User: The target is lactoylglutathione lyase.

Target sequence: MAQYMHLGVPVKTPQPNEVYSPEMKLFLTDPKDHPYQYECLRFEPDSQMPEDLKNYPHVAYKVEDLEGELAKCEKIVLPATPVDEKTKIAFAWRDGVLFELMECKE

Starting nanobody, numbered sequentially along the chain: QVQLQESGGGLVQPGGSLRLSCAASGFTFSSYSMGWVRQAPGEGREWVSAISSIDGSTYYADSVKGRFTIARDNVKNTLYLLMDSLKSDDTAVYYCARIKRSGFLAGRGKFYWGQGTQVTVSS

A model of the two together, with the target as the first chain:
Amino acid sequence: MAQYMHLGVPVKTPQPNEVYSPEMKLFLTDPKDHPYQYECLRFEPDSQMPEDLKNYPHVAYKVEDLEGELAKCEKIVLPATPVDEKTKIAFAWRDGVLFELMECKE
Amino acid sequence: QVQLQESGGGLVQPGGSLRLSCAASGFTFSSYSMGWVRQAPGEGREWVSAISSIDGSTYYADSVKGRFTIARDNVKNTLYLLMDSLKSDDTAVYYCARIKRSGFLAGRGKFYWGQGTQVTVSS
């Protein structure tokens, strides 16, 4: 069963309460600090993140089987990438929506 | 549980210096990028500086570049902010922040910071 995590929104101007992420070269906000609970993302020009992530909003879901969900997607934007020992993420288009898919194992 | 405890703030005259410290516990400190944010009265939080967990690269807001230095000690699990040439505009509560190592997208509701330490720059 997929679990909703957040809505990510690329922005071009500095946002209240943003914090810099050195690994991804972007500023981001906590959804709890936004009146519509967006995760705002402001990319530096040299960020290596995919262009679709910089240009389109995305919806994030925790899923049980990341590779199985990716097999149903139309376009892979970021392949399954470990982000720690228990967590992998990927970005992909499905149904005209950019998804962030996240698998966390025990 | 994650704990961040800031210290080293105080009252200082313009042109003065301070060293802020942040003692970290409850997580593997060396695996996380860390940073400083500040909040002046009646304003939102302003990002100040960050240091990467991967290669130790340092990053600064334009307003503090050349005056502030971020450093970390992975043996003592302590983050530092060395502040030189302080100005009245630097008056704020300073917070140590843990930035999720693996990605912004796993960090929903998880910017951790402590109670803050007050820095007042006043003649």

All structures and mutation effects here are computed predictions, not measurements.

The first trial makes A50→V and S52→Y in the binder's CDR2, where both original residues rest on target P22. True or false: predicted binding weakens.

Expert: True, and by a lot. The variant has no reliable pose, but a plausible reason is that larger side chains crowd the proline. The starting design remains the current lead.

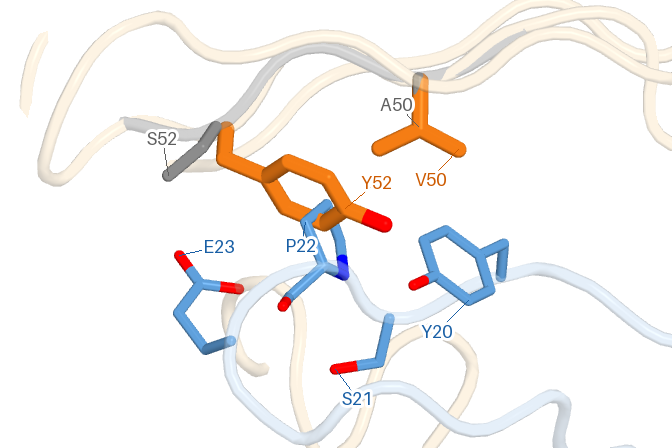
A50→V and S52→Y near target P22, with old side chains gray, new ones orange and target residues blue. Each close-up shows one of several predicted models, with close polar atoms joined by dashes; the discussion ignores those that don't recur across predictions.

User: Binder S53 hydrogen-bonds to target E23, and binder I54 lies against it. What do S53→N and I54→N do to complex formation?

Expert: It is predicted to be strongly disfavoured. No dependable pose emerges, though the asparagines may disturb both the hydrogen bond and the nonpolar cover around that glutamate.

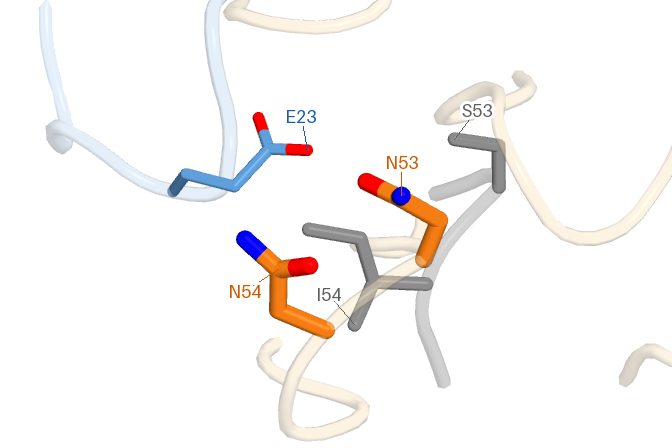
S53→N and I54→N beside target E23.

User: Binder Y59 touches target Y20 and P22, while G103 in CDR3 grazes target M24. What is expected of Y59→N with G103→K?

Expert: Decline. Binder N59 keeps only target Y20. The lysine meets target M24 and L41, forms salt bridges with E39 and E100, and hydrogen-bonds to H58. Those gains don't explain the result, though losing the proline contact or glycine's flexibility might.

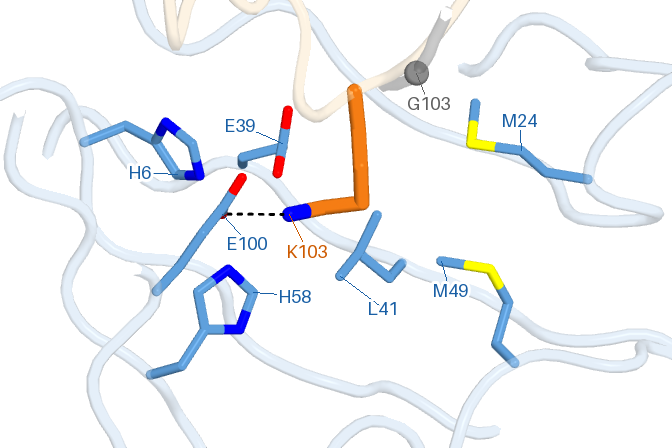
G103→K among target M24, E39, H58 and E100.

User: S33 in CDR1 touches target P22 and hydrogen-bonds to E23, and S102 in CDR3 touches target V83. How do S33→K and S102→I alter recognition?

Expert: Predicted recognition worsens sharply, leaving no credible pose. Lysine could complement the glutamate's charge, but may be too long for serine's place.

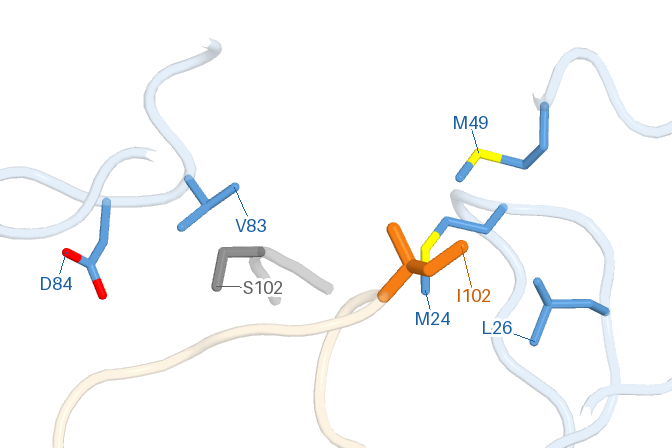
S102→I near target M24 and V83.

User: Now S33→K comes with L105→Y, at a CDR3 leucine that skims target H6 and E39. True or false: predicted binding weakens.

Expert: True, again greatly, and the binder cannot be placed reliably. The shared lysine is the natural suspect, although neither trial isolates it.

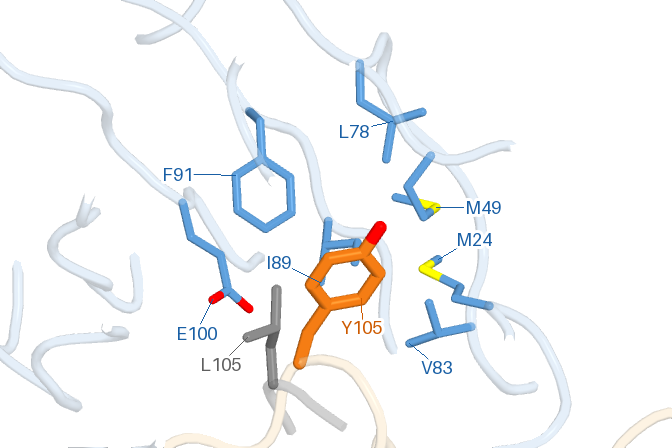
L105→Y near target I89 and F91.

User: Binder S52 rests on target P22, binder F104 on target M24, L28, L41 and M49, and binder R108 brushes target D30. Predict the effect of S52→D, F104→V and R108→P on complex formation.

Expert: It is predicted to be disfavoured, with the new contacts uncertain. Aspartate may repel target E23, valine offers less hydrophobic surface, and proline could constrain CDR3.

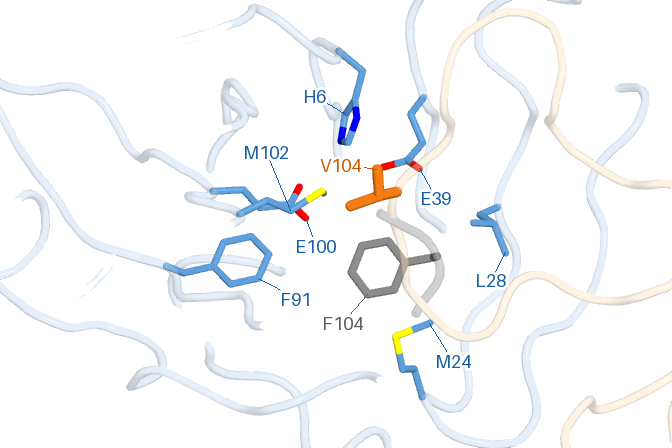
F104→V near target M24 and L28.

User: A50→G and G103→R change binder residues that touch target P22 and, faintly, M24, respectively. What is the predicted binding consequence?

Expert: Decline. Without a trustworthy pose the cause is unclear, but one mutation removes a methyl group from beside the proline and the other puts bulk into a flexible loop position.

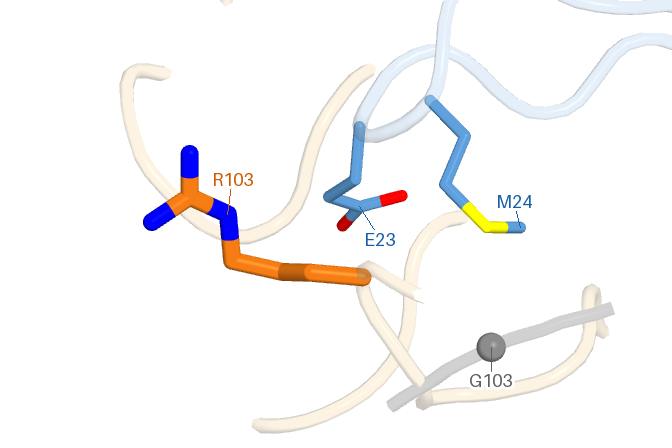
G103→R near target E23 and M24.

User: Binder Y59 lies against target Y20 and P22, while binder A106 and R108 graze target M102 and D30, respectively. How do Y59→H, A106→S and R108→T alter recognition?

Expert: Recognition is predicted to improve, and all three enter the current lead. Histidine keeps both of tyrosine's partners, serine brushes target H6 and M102, and threonine brushes target M5. Binder S102 loosens from target V83. These modest changes don't clearly explain the gain.

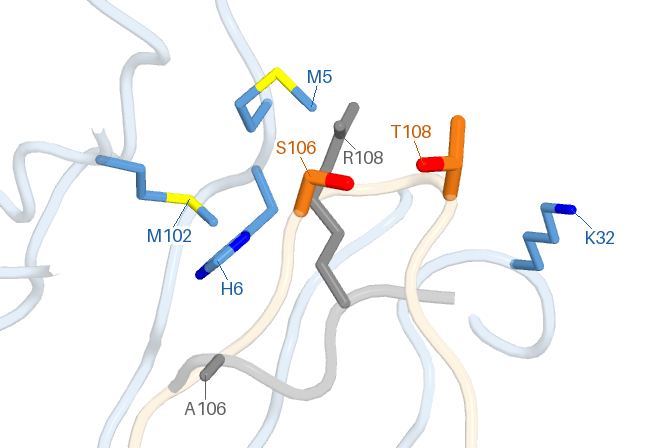
A106→S and R108→T near target M5, H6 and M102.

User: Next come S53→R, F104→V and F111→N. The serine bonds to target E23, the first phenylalanine contacts target M24, M49, L53, F91 and E100, and the second covers target V19 and L28. True or false: predicted binding weakens.

Expert: False; it barely shifts, and the current lead stays. Both phenylalanine sites lose most of their packing, and binder S33 loses its hydrogen bond. Possibly in compensation, the new arginine forms a salt bridge with target E23, binder R101 engages target V83 and D84, and binder S102 meets target M24.

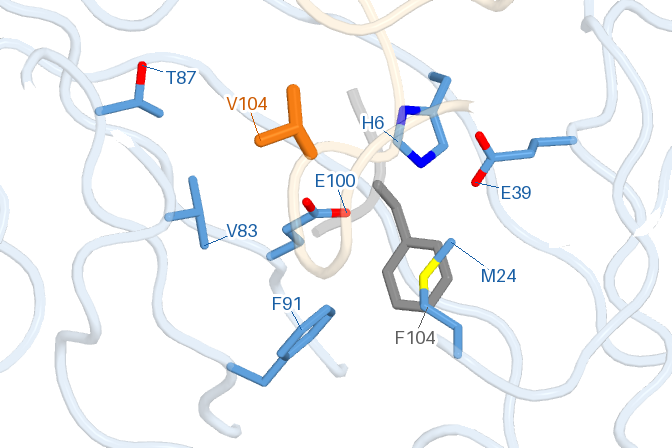
F104→V near target M24, V83 and T87.

User: Binder S33 holds target P22 and E23. Binder R101 and S102 skim that glutamate, the serine also grazing target M24 and V83. Predict how S33→Y, R101→F and S102→L affect complex formation.

Expert: It is predicted to be heavily disfavoured. Tyrosine retains target E23, phenylalanine covers target V19 through P22 and L28, and leucine meets target M24, V83 and I89. However, the pose shifts and binder S52, S53 and I54 lose their grip, which may outweigh the added packing.

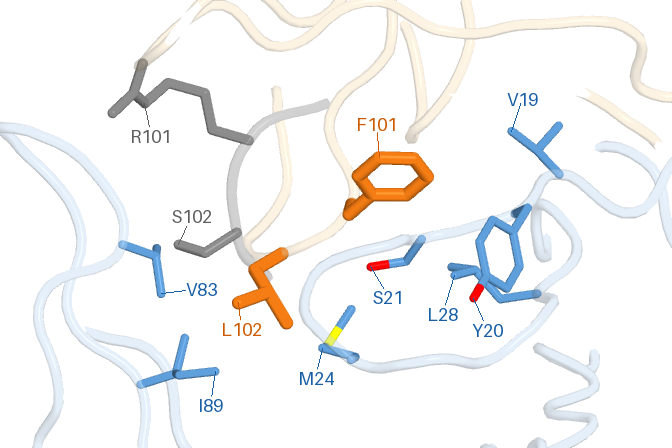
R101→F and S102→L near target V19, M24 and V83.

User: Binder S52 touches target P22, and binder S53 bonds to target E23. What verdict describes the expected effect of S52→G with S53→D?

Expert: Decline. Glycine hardly reaches either target residue. Aspartate makes a backbone hydrogen bond to target E23 but brings two negative charges together, so repulsion and lost packing probably both matter.

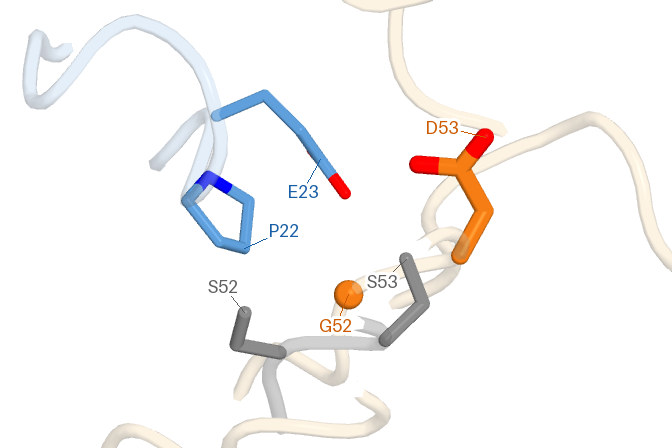
S52→G and S53→D beside target P22 and E23.

User: Binder S33 contacts target P22 and E23, while K110 in CDR3 just reaches target D30. How do S33→R and K110→F alter recognition?

Expert: Modelled recognition becomes much worse, with no settled pose. Arginine may overfill the serine's site, though its effect cannot be separated from the phenylalanine's.

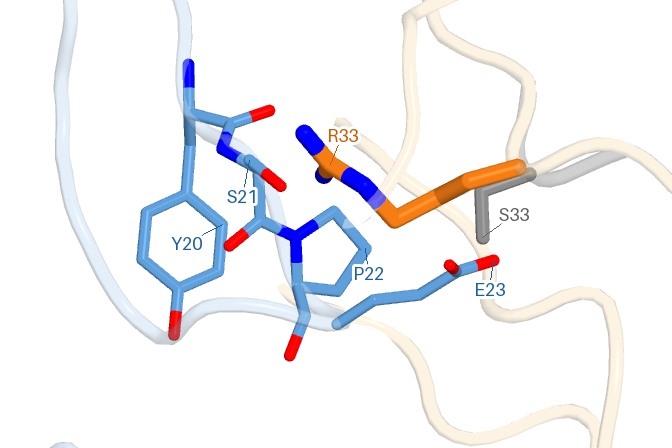
S33→R beside target P22 and E23.

User: Consider H59→Y, I99→P and K110→W. The histidine touches target Y20 and P22, the CDR3 isoleucine touches target S21, and the lysine grazes target D30. True or false: predicted binding weakens.

Expert: True. In a shifted pose, tyrosine keeps the same partners and tryptophan lies on target D30 and P31, but proline makes no lasting contact. Its rigid backbone may redirect CDR3.

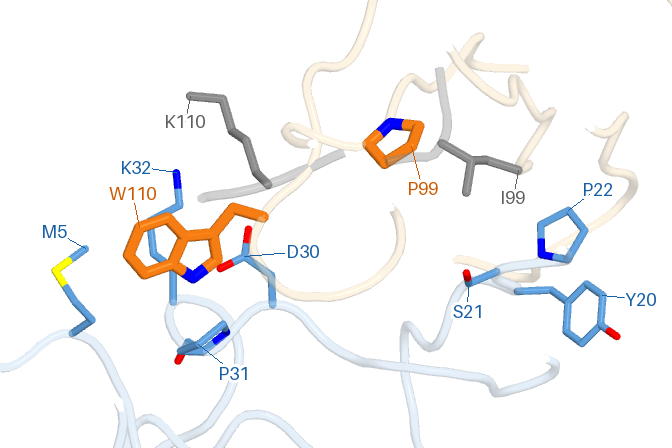
I99→P and K110→W with target S21, D30 and P31.

User: Binder S33 and H59 share target P22 and also touch target E23 and Y20, respectively, while binder G103 brushes target M24. Predict complex formation with S33→K, H59→I and G103→N.

Expert: It is predicted to be strongly disfavoured, and the contacts cannot be assigned. Crowding at binder position 33 again fits, though the other mutations could contribute.

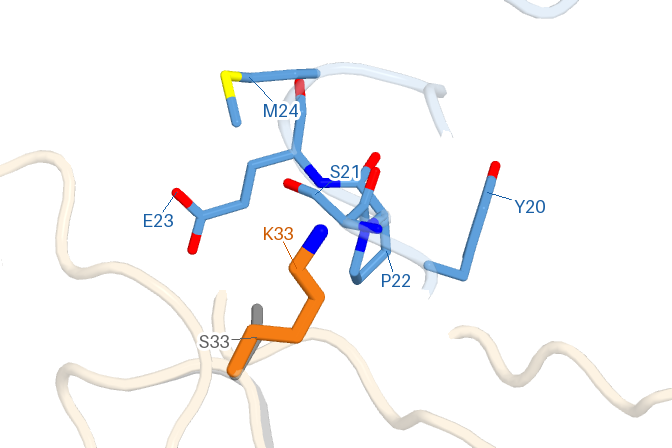
S33→K beside target P22 and E23.

User: Binder S33 and A50 sit against target P22. The serine also bonds to target E23, which binder R101 grazes. What is predicted for S33→F, A50→I and R101→H?

Expert: Decline. It is a steep one, with no reliable pose. Phenylalanine cannot supply serine's side-chain hydrogen bond, and two enlarged residues may leave the proline too little room.

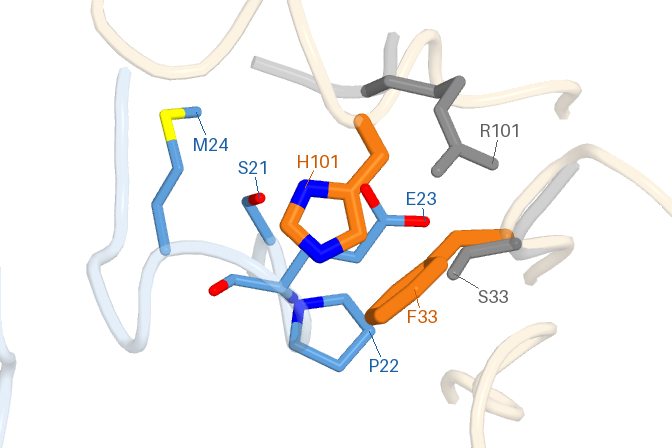
S33→F and R101→H near target P22 and E23.

User: Binder K110 skims target D30, and binder F111 covers target V19 and L28. How do K110→F and F111→Y alter recognition?

Expert: Predicted recognition improves, and both join the current lead. Binder F110 lies against target S21, M24 and L28. Binder Y111 touches target V19 and Y20 and hydrogen-bonds to the latter's backbone, while binder H59 lets go of target P22. Extra aromatic packing and the new bond plausibly help together. K110→F also appeared with S33→R, so a poor combination need not condemn each member.

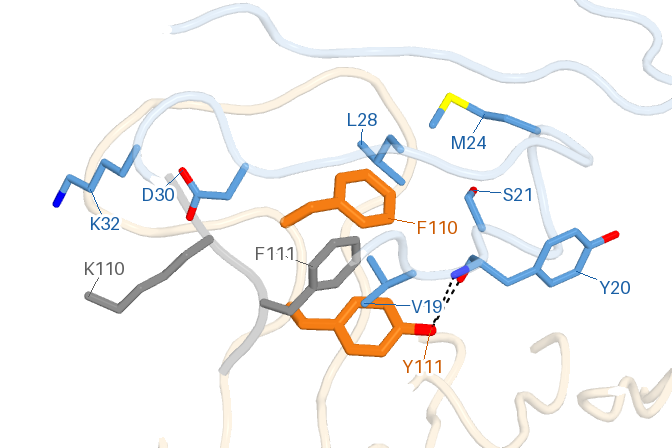
K110→F and F111→Y against target V19, Y20, M24 and L28.

User: Binder S33 still holds target P22 and E23, and binder G103 lightly touches target M24, E39, I89 and E100. True or false: S33→T with G103→Y weakens predicted binding.

Expert: True, severely. Threonine preserves serine's contacts, and tyrosine only brushes target M24 and M49. The pose moves, pulling binder S52 and I99 off target P22 and binder F110 off target S21, although other contacts form. Losing glycine may reshape the loop.

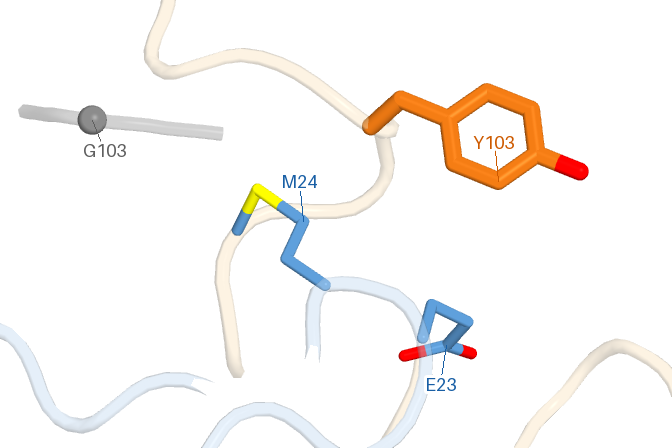
G103→Y near target E23 and M24.

User: Binder S52 touches target P22, binder R101 now forms a salt bridge with target E23, and binder G103 has those same light contacts. Predict the effect of S52→D, R101→Y and G103→Y on complex formation.

Expert: It is predicted to be greatly disfavoured, with no convincing pose. Removing a positive charge and adding a negative one near the glutamate is probably costly, as replacing glycine may be.

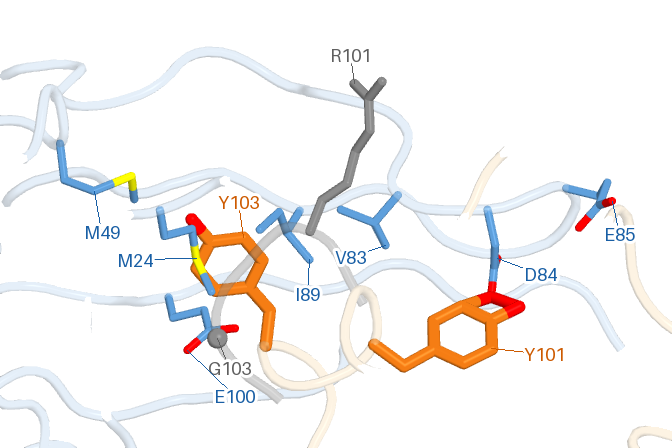
R101→Y and G103→Y near target M24, V83 and D84.

User: Binder I99 touches target P22, while binder F104 rests on target E39 and hydrogen-bonds through its backbone to target H6 and E39. What is expected of I99→Y with F104→R?

Expert: Improvement. Both are carried forward. Tyrosine lies against target Y20 and P22 and hydrogen-bonds to the former's backbone, while arginine stretches along target I89 and F91. As the pose shifts, binder K100 gains target V83, and binder S33, R45 and W47 lose target P22, N17 and F27, respectively. The new backbone bond may help, but neither mutation is isolated.

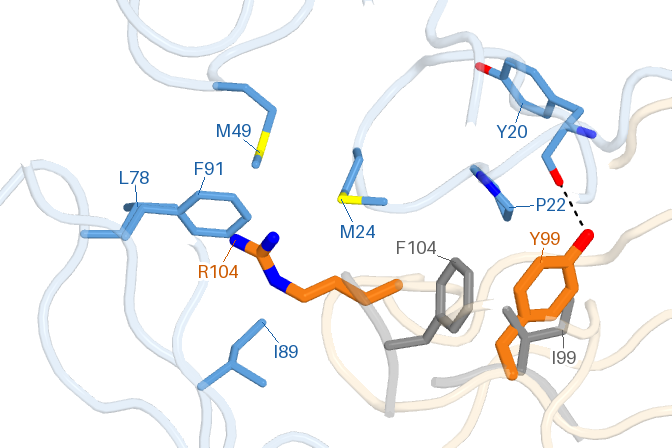
I99→Y and F104→R with target Y20, P22, I89 and F91.

User: Which design is best overall, and what does this target want?

Expert: The best carries Y59→H, I99→Y, F104→R, A106→S, R108→T, K110→F and F111→Y. It is predicted to bind far better than the start, with moderate confidence in its interface.

Final sequence: QVQLQESGGGLVQPGGSLRLSCAASGFTFSSYSMGWVRQAPGEGREWVSAISSIDGSTHYADSVKGRFTIARDNVKNTLYLLMDSLKSDDTAVYYCARYKRSGRLSGTGFYYWGQGTQVTVSS

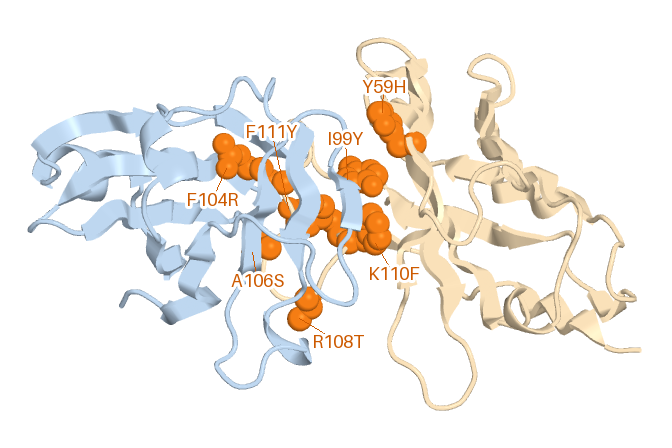
The final complex, with the target pale blue, the binder pale orange and mutated side chains as orange spheres.

The predictions favour a close fit around target V19 through E23. On the binder, that means small S33, A50 and S52, a hydrogen-bond donor at 53 beside nonpolar I54, and rings at 47 and 59 against target Y20.

In CDR3, they favour aromatics at 99, 110 and 111. Both tyrosines reach the target's backbone when introduced, though only Y99 does so in the final model, where binder L105 and F110 cover target V19. Binder R104 supplies a long side chain against target I89 and F91, while binder R98, K100 and R101 engage target V83 through E85, the first two through salt bridges.

The predictions argue against bulk at binder positions 33, 50 and 52, glycine at 50 or 52, acidic residues near target E23, and replacing binder R101 or G103. Every trial combines mutations, so these preferences remain inferences.